Designing a minibinder against a Microgenomates DUF5615 protein

A methionine sits on a surface loop of this target, a greasy side chain with acidic residues for neighbors. The target is a DUF5615 domain-containing protein from the Microgenomates group, and the binder is a helical protein of 93 residues. The structures and effects on binding described here are a prediction model's presumably reasonable guesses, and none is a measurement.

Target sequence: MSPHQDRFKLLLDEMLPKRDKFPILNKLHNLKHIVHDVKGSGLKDEDVVLLAKKQKRILISKNDKHMIDLCNINKVQLICITETMREEEIDKKIVAMLSRRLPNKSIFKISHSPRK

Starting binder: MSRADIEYKLRRFFRYLRAQLRASGLVSPADRAEIARISEELIEAVRAGDARRYLRAQERLIAALARVRPDLVEQAGEFLEYLYRHLRRAVAQ

Predicted complex (target, then binder):
């Protein structure tokens, strides 16, 4: 009941709400937000990716081809969120994904639960 | 961050916003059109380097969101304020 779980370092980009909207994720992992927790940075997407790389953080962003390409090129792990997903679902699904053994790949896509 | 970078980030956010509004069954096409028009005003303000025009459009966008998706108001406000600060710096240069 007291797992020695990995505590991942995560970075929310500016397209996502601040970390207090993800209370379970924020409790279990080292979560930061590019705007609210790295203040003063006027970062282009390229700079956001390089910051995630420098700090060894998994980047969390909306599903966007430009961001995916940048993360692939720079070898930064990215969790892609569908654009319609609400904070509660994001919180639960990322926590669930991180509780599992992560495969050796750069891009992880989070989608809505199948209803049918 | 250049004005072109700010415009790019706004367009990414507006794509997200449009998806959120379309997924909401309670948001009318007229409300979506109003928000789209205000979103274009924000883009035009950035292109013009006009920080006061940006603030006026930001206030209108937040008011419109508060009517249809109040849950998005905080996120949108913080994001737009973040970009406003960079617009101010870009214009002051």
């Amino acid at each position: 009941m007291s797992p020695h779980q990995d505590r991942f370092k995560l970075l929310l980009d500016e397209m996502l709400p601040k970390r207090d909207k993800f209370p379970i994720l924020n409790k279990l992992h080292n979560l930061k937000h590019i705007v609210h927790d790295v203040k003063g940075s006027g970062l282009k997407d390229e700079d956001v990716v390089l910051l995630a790389k420098k700090q060894k953080r998994i980047l969390i962003s909306k599903n966007d081809k430009h961001m995916i390409d940048l993360c692939n090129i720079n070898k930064v792990q990215l969790i892609c969120i569908t654009e319609t997903m609400r904070e509660e679902e994001i919180d639960k699904k990322i926590v669930a994904m991180l509780s599992r053994r992560l495969p050796n790949k750069s891009i992880f896509k989070i989608s809505h639960s199948p209803r049918k | 961050m250049s004005r072109a970078d700010i415009e790019y980030k706004l367009r990414r956010f507006f794509r997200y916003l449009r998806a959120q509004l379309r997924a909401s069954g309670l948001v009318s096409p007229a409300d979506r059109a109003e928000i789209a028009r205000i979103s274009e005003e924000l883009i035009e303000a950035v292109r013009a380097g006009d920080a006061r025009r940006y603030l006026r459009a930001q206030e209108r966008l937040i008011a419109a969101l508060a009517r249809v998706r109040p849950d998005l108001v905080e996120q949108a406000g913080e994001f737009l304020e973040y970009l406003y600060r960079h617009l101010r710096r870009a214009v002051a240069q």

The methionine is the target's Met15, and the binder faces it with helices 1 and 4. Each variant makes a few swaps in the parent, the best binder so far, and is compared with it.

1. Ala23Tyr+Gln75Asn+Phe79Tyr is predicted to stabilize the complex greatly. In the loop after helix 1, Tyr23 keeps alanine's contact with target Thr84 and also reaches target His112. On helix 4, Asn75 still hydrogen-bonds to the target's Met15 backbone, and Tyr79 still covers its Glu14 and Met15. The longer reach at 23 is a plausible reason, though no swap is tested alone. This becomes the parent.

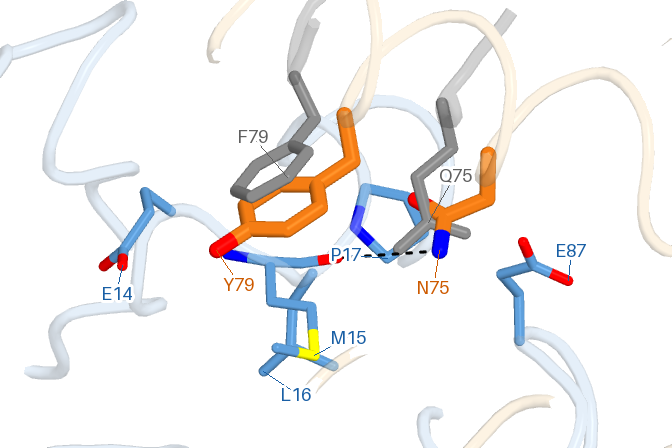
Gln75Asn and Phe79Tyr near target Glu14, Met15 and Pro17, with old side chains gray, new ones orange and target residues blue. Only one of the repeated predictions is pictured each time, with dashes for its possible hydrogen bonds; the text goes by what most predictions agree on, which may be fewer bonds.

2. Tyr16Arg+Tyr79Ala ranks worse. Both rings lie against target Met15 in the parent. Arg16 on helix 1 keeps touching target Lys62 and Glu83 but leaves the methionine, and Ala79 only grazes it. Uncovering this nonpolar side chain is a likely cost.

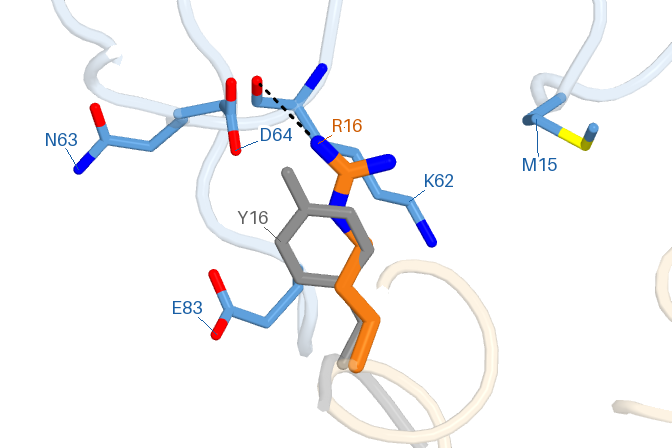
Tyr16Arg beside target Met15, Lys62 and Glu83.

3. Arg12Asp+Glu74Arg+Tyr79Phe ranks far worse, and the binder can no longer be placed reliably. The parent's Arg12, on helix 1, forms salt bridges with target Asp45 and Asp64, while its Glu74, on helix 4, pairs with target Lys21. Reversing these charges probably turns attraction into repulsion. Phe79 merely restores the starting residue.

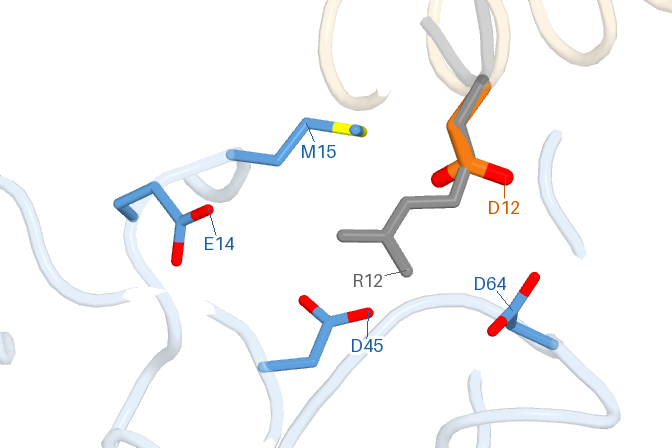
Arg12Asp laid onto the parent's pose, near target Asp45 and Asp64.

4. Tyr16Phe+Glu40Arg is predicted to stabilize the complex. Phe16 gives up tyrosine's hydrogen bond to the target's Asn63 backbone and rests against that residue instead, still touching target Met15, Lys62 and Glu83. A plain ring may fit better here, although Arg40, on helix 2 and out of steady contact, could help indirectly. Binder Met1 and Tyr23 also gain hydrogen bonds. Both swaps carry forward into the new parent.

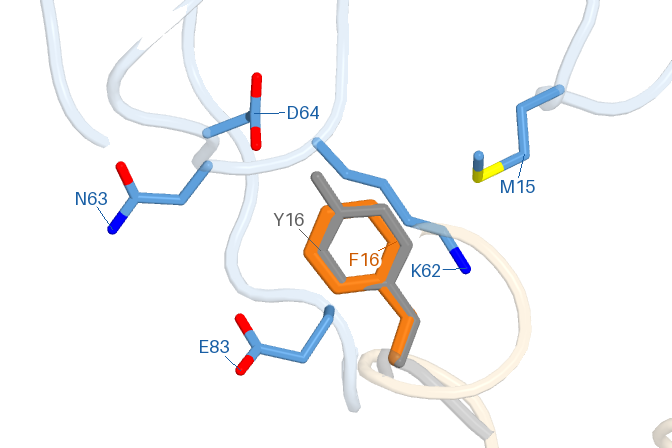
Tyr16Phe among target Met15, Lys62, Asn63 and Glu83.

5. Met1Asp+Arg12Glu+Phe16Leu ranks far worse and yields no trustworthy pose. Once again an acid replaces the arginine facing target Asp45 and Asp64, which makes it the leading suspect. The variant also removes the ring at 16 and adds a charge where binder Met1 meets target Gly42, so the blame may be shared.

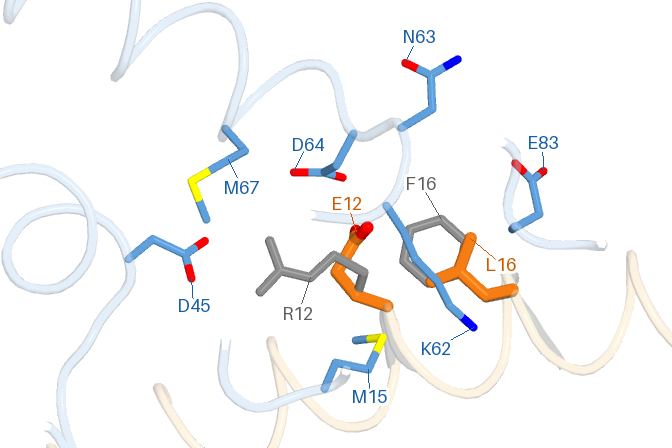
Phe16Leu and Arg12Glu laid onto the parent's pose, near target Met15, Asp45 and Asp64.

6. Tyr8Asn+Lys9Glu is predicted to destabilize the complex severely, leaving its arrangement uncertain. On the parent's helix 1, Tyr8 leans on target His66, while Lys9 pairs with target Glu14 and Asp45 and hydrogen-bonds to the target's Leu43 backbone. A glutamate between those acids would be expected to repel them.

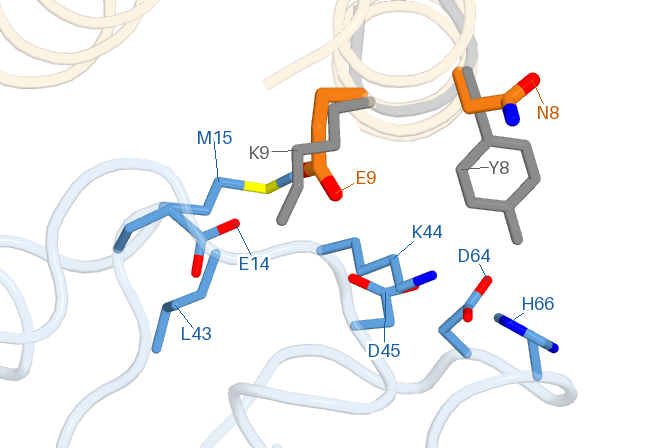
Lys9Glu and Tyr8Asn laid onto the parent's pose, near target Glu14, Asp45 and His66.

7. Phe13Tyr+Arg69Tyr+Glu78Pro ranks worse. Tyr13 keeps the contact with target Met15, and Tyr69 removes a positive loop charge near target Arg86, so neither looks harmful. Glu78 only brushes target Lys18 in the parent, but it lies within helix 4, where proline cannot donate a backbone hydrogen bond. A disturbed helix may explain the result.

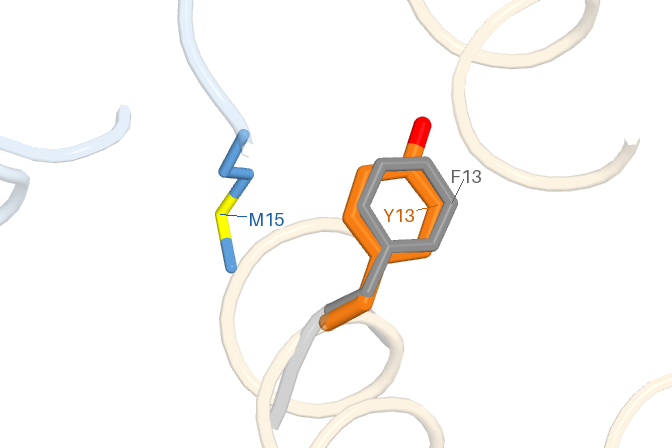
Phe13Tyr next to target Met15.

8. Ile62Val+His86Ala leaves the ranking essentially unchanged. Position 62, on helix 3, has no lasting contact with the target. His86, late in helix 4, hydrogen-bonds to target Ser41 and the Gly42 backbone, and alanine loses these links. They appear dispensable, a reminder that a visible hydrogen bond need not contribute much.

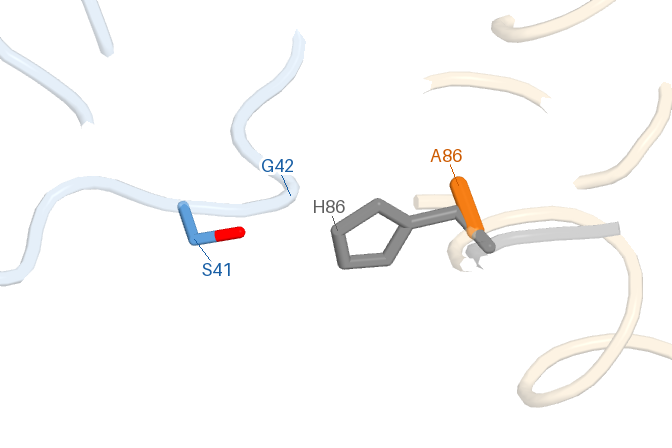
His86Ala beside target Ser41 and Gly42.

9. With Tyr8Phe+Phe13His+Tyr82Pro, the design ranks far worse. The parent's Tyr82 spreads over target Glu14, Val35 and Ser41 and hydrogen-bonds to the target's Gly42 backbone. Proline keeps only a faint touch on Ser41 and may bend helix 4. Meanwhile His13 loses hold of target Met15 and Phe8 scarcely reaches target His66, so several losses probably add up.

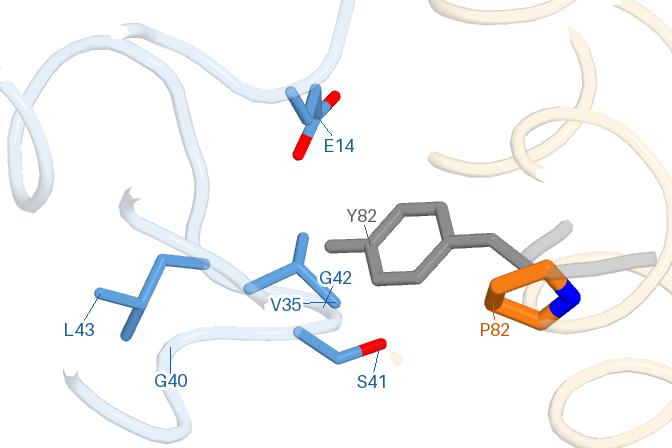
Tyr82Pro near target Glu14, Val35, Ser41 and Gly42.

10. Tyr8Arg+Glu74Met ranks about level with the parent. Arg8 exchanges the contact with target His66 for a salt bridge to target Glu46, while Met74 gives up the salt bridge to target Lys21. Either the changes offset each other or neither position matters much.

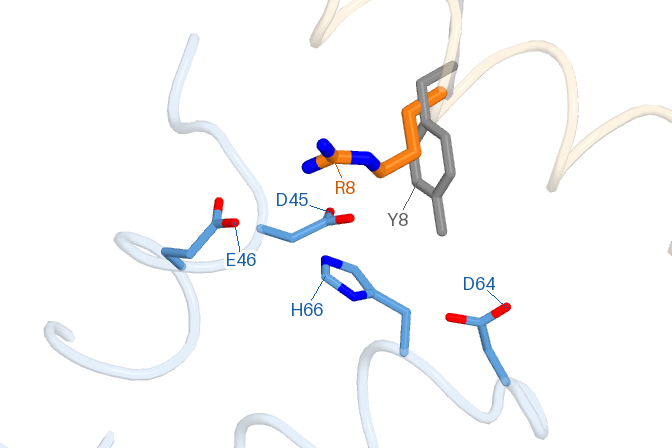
Tyr8Arg near target Asp45, Glu46 and His66.

11. Tyr8Arg+Lys9Asn is predicted to destabilize the complex sharply, and no dependable pose emerges. Since Arg8 is tolerated in variant 10, suspicion falls on Asn9. It is shorter than lysine and cannot form salt bridges with target Glu14 and Asp45. Simply losing the positive charge here seems to be costly, even with no acid put in its place.

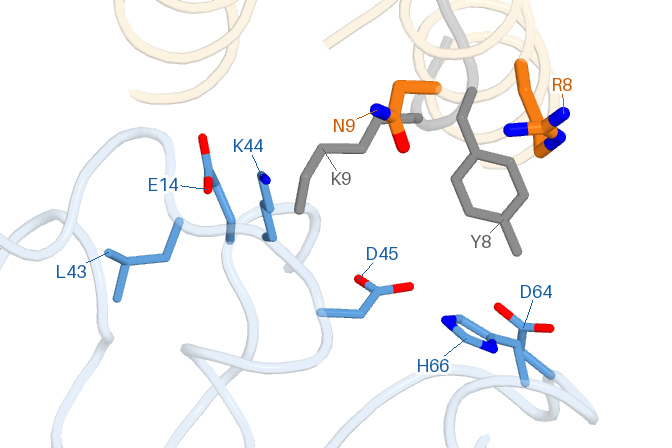
Lys9Asn and Tyr8Arg laid onto the parent's pose, near target Glu14, Asp45 and His66.

12. Phe13Tyr+Tyr54Phe+Ala63Arg makes no appreciable difference to the ranking. Tyr13 sits against target Met15 just as phenylalanine does, and positions 54 and 63 on helix 3 stay clear of the target. This suggests that variant 7 suffers from its other swaps.

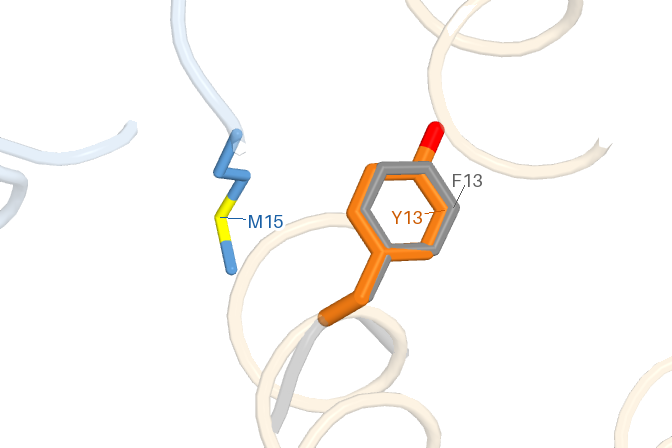
Phe13Tyr alongside target Met15.

13. Glu74Tyr+Asn75His ranks far worse. Tyr74 trades the salt bridge with target Lys21 for simple contact. His75 keeps the hydrogen bond to the target's Met15 backbone and touches its Leu16 as well as Pro17. Some contacts elsewhere slip while others form, which hardly explains so large a drop. Adjacent rings may be too bulky for this part of helix 4.

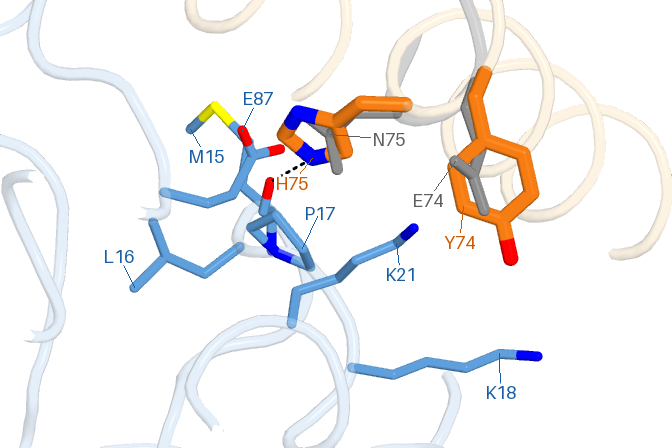
Asn75His and Glu74Tyr near target Met15, Leu16, Pro17 and Lys21.

14. Leu26Lys+Ile62Val+Ala63Arg ranks about the same. None of these loop and helix 3 positions engages the target consistently, before or after. The hydrogen bonds from binder Met1 to target Gly42 and from binder Tyr23 to target His112 both disappear, so they seem to add little.

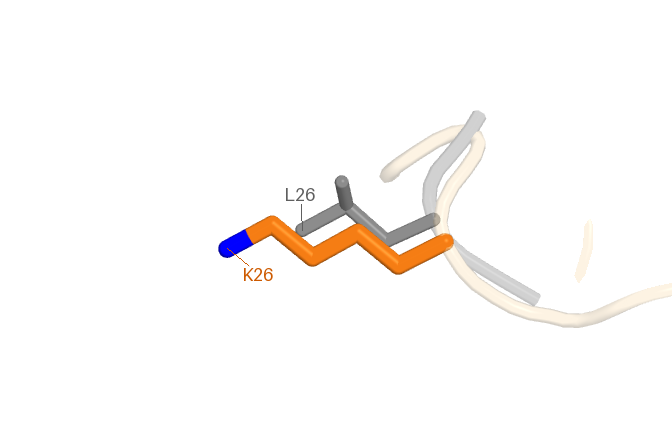
Leu26Lys, with no target residue close enough to be drawn.

15. For Tyr8Arg+Phe13Thr, predicted stability holds steady. Arg8 now only skims target Asp45 and His66, and Thr13 makes slight contact with target Met15. Binder Tyr79 gains a hydrogen bond to target Glu14, which might compensate. Neither of the replaced rings appears essential, perhaps because Phe16 and Tyr79 remain to cover the methionine.

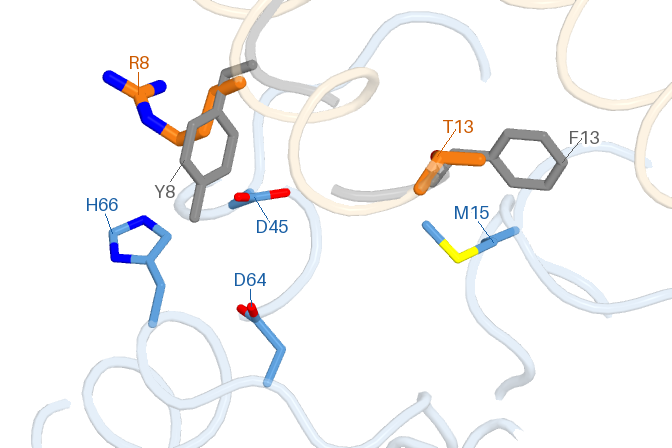
Tyr8Arg and Phe13Thr near target Met15, Asp45 and His66.

16. Arg12Lys+Glu74Gln ranks on a par with the parent. Lys12 preserves the salt bridges to target Asp45 and Asp64, and Gln74 meets target Lys21 with a hydrogen bond in place of a salt bridge. Set beside variants 3 and 5, this suggests that position 12 needs a positive charge, which either basic residue can supply.

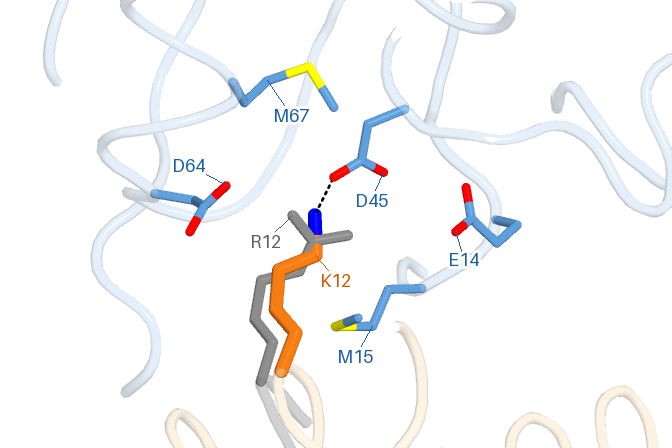
Arg12Lys near target Met15, Asp45 and Asp64.

17. Phe16Arg+His86Arg is predicted to destabilize the complex greatly. Arg16 touches target Met15 and gains a salt bridge to target Asp64, but binder Arg15 loses its own bridge to that acid. Arg86 loses histidine's hydrogen bonds, as alanine does harmlessly in variant 8. Together with variant 2, this points to arginine being a poor substitute for the ring at 16, though its bulk or charge at 86 could also hurt.

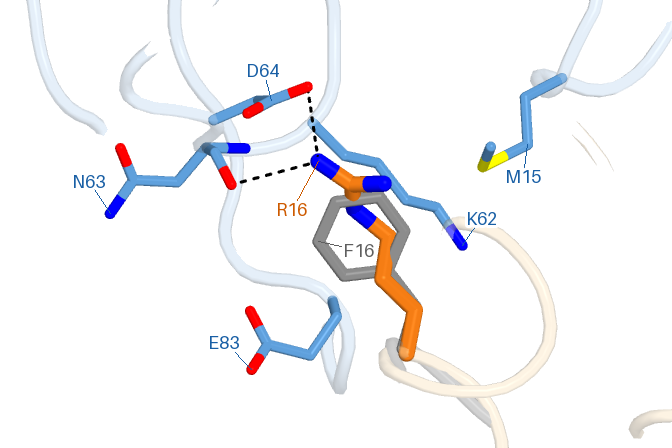
Phe16Arg among target Met15, Asn63, Asp64 and Glu83.

18. Met1Ile+Tyr79His ranks far worse. Ile1 touches target Gly42 and Leu43 but lacks the backbone hydrogen bond, which other variants shed without penalty. His79 still lies against target Glu14 and Met15 and adds a hydrogen bond to the Glu14 backbone. The contacts do not account for the result, though a smaller, more polar ring may shield the methionine less well.

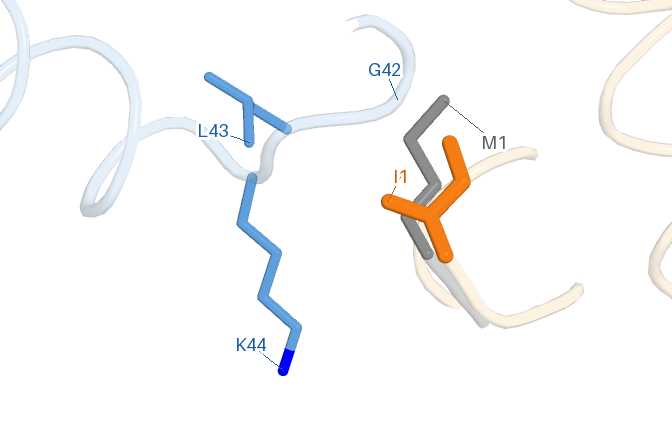
Met1Ile beside target Gly42, Leu43 and Lys44.

19. Phe16Tyr+Gln20Tyr+Glu74Arg is predicted to destabilize the complex. Tyr16 undoes a swap from variant 4. On the same helix, Tyr20 stays against target Thr84 but loses glutamine's hydrogen bond to the target's Glu83 backbone. Arg74 puts a positive charge near target Lys21, and neighboring binder Asn75 loses its contacts. Any of these could contribute.

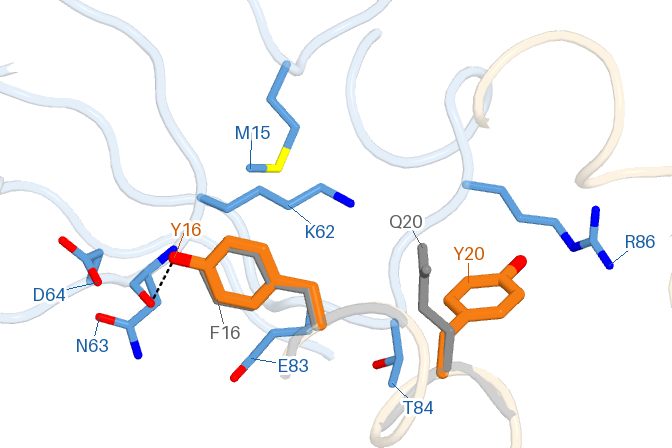
Phe16Tyr and Gln20Tyr near target Met15, Asn63, Glu83 and Thr84.

The best design overall is variant 4, which differs from the start by Tyr16Phe+Ala23Tyr+Glu40Arg+Gln75Asn+Phe79Tyr. It ranks far better than the starting binder, and its interface is predicted with confidence, although whether it really binds is unknown.

Final binder: MSRADIEYKLRRFFRFLRAQLRYSGLVSPADRAEIARISRELIEAVRAGDARRYLRAQERLIAALARVRPDLVENAGEYLEYLYRHLRRAVAQ

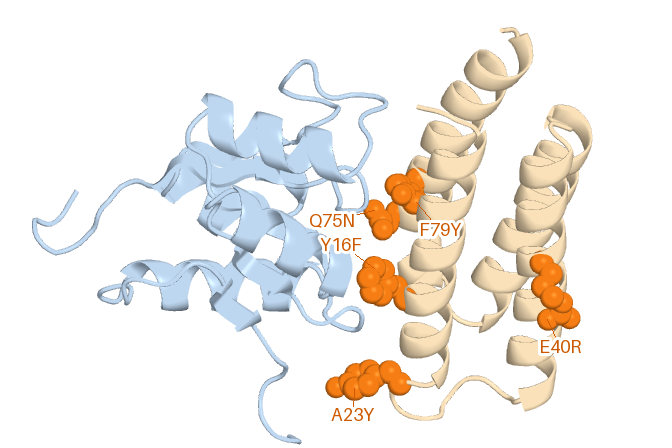
The whole final complex, with the target pale blue, the binder pale orange and side chains that differ from the start as orange spheres.

Against this target, the predictions most clearly favor long, positive side chains at binder positions 9 and 12. Lys9 serves target Glu14 and Asp45, while arginine or lysine at 12 serves target Asp45 and Asp64. Every variant that removes either charge loses a reliable pose.

They also favor aromatic cover for target Met15, from Phe16 on one helix and Tyr79 on the other, with Tyr82 extending the contact toward target Val35 and Ser41. At the edges, the best design uses Gln20 and Tyr23 near target Thr84, and a compact Asn75 at the target's Met15 backbone. These preferences are less certain, because the swaps come in groups. Binder positions 8, 13, 74 and 86 accept some quite different residues, as do the tested positions on helix 3.

The predictions argue against acids at binder positions 9 and 12, asparagine at 9, arginine at 16, and alanine or histidine at 79. They also suggest keeping helix 4 free of proline, of paired rings at 74 and 75, and of a positive charge facing the target's Lys21.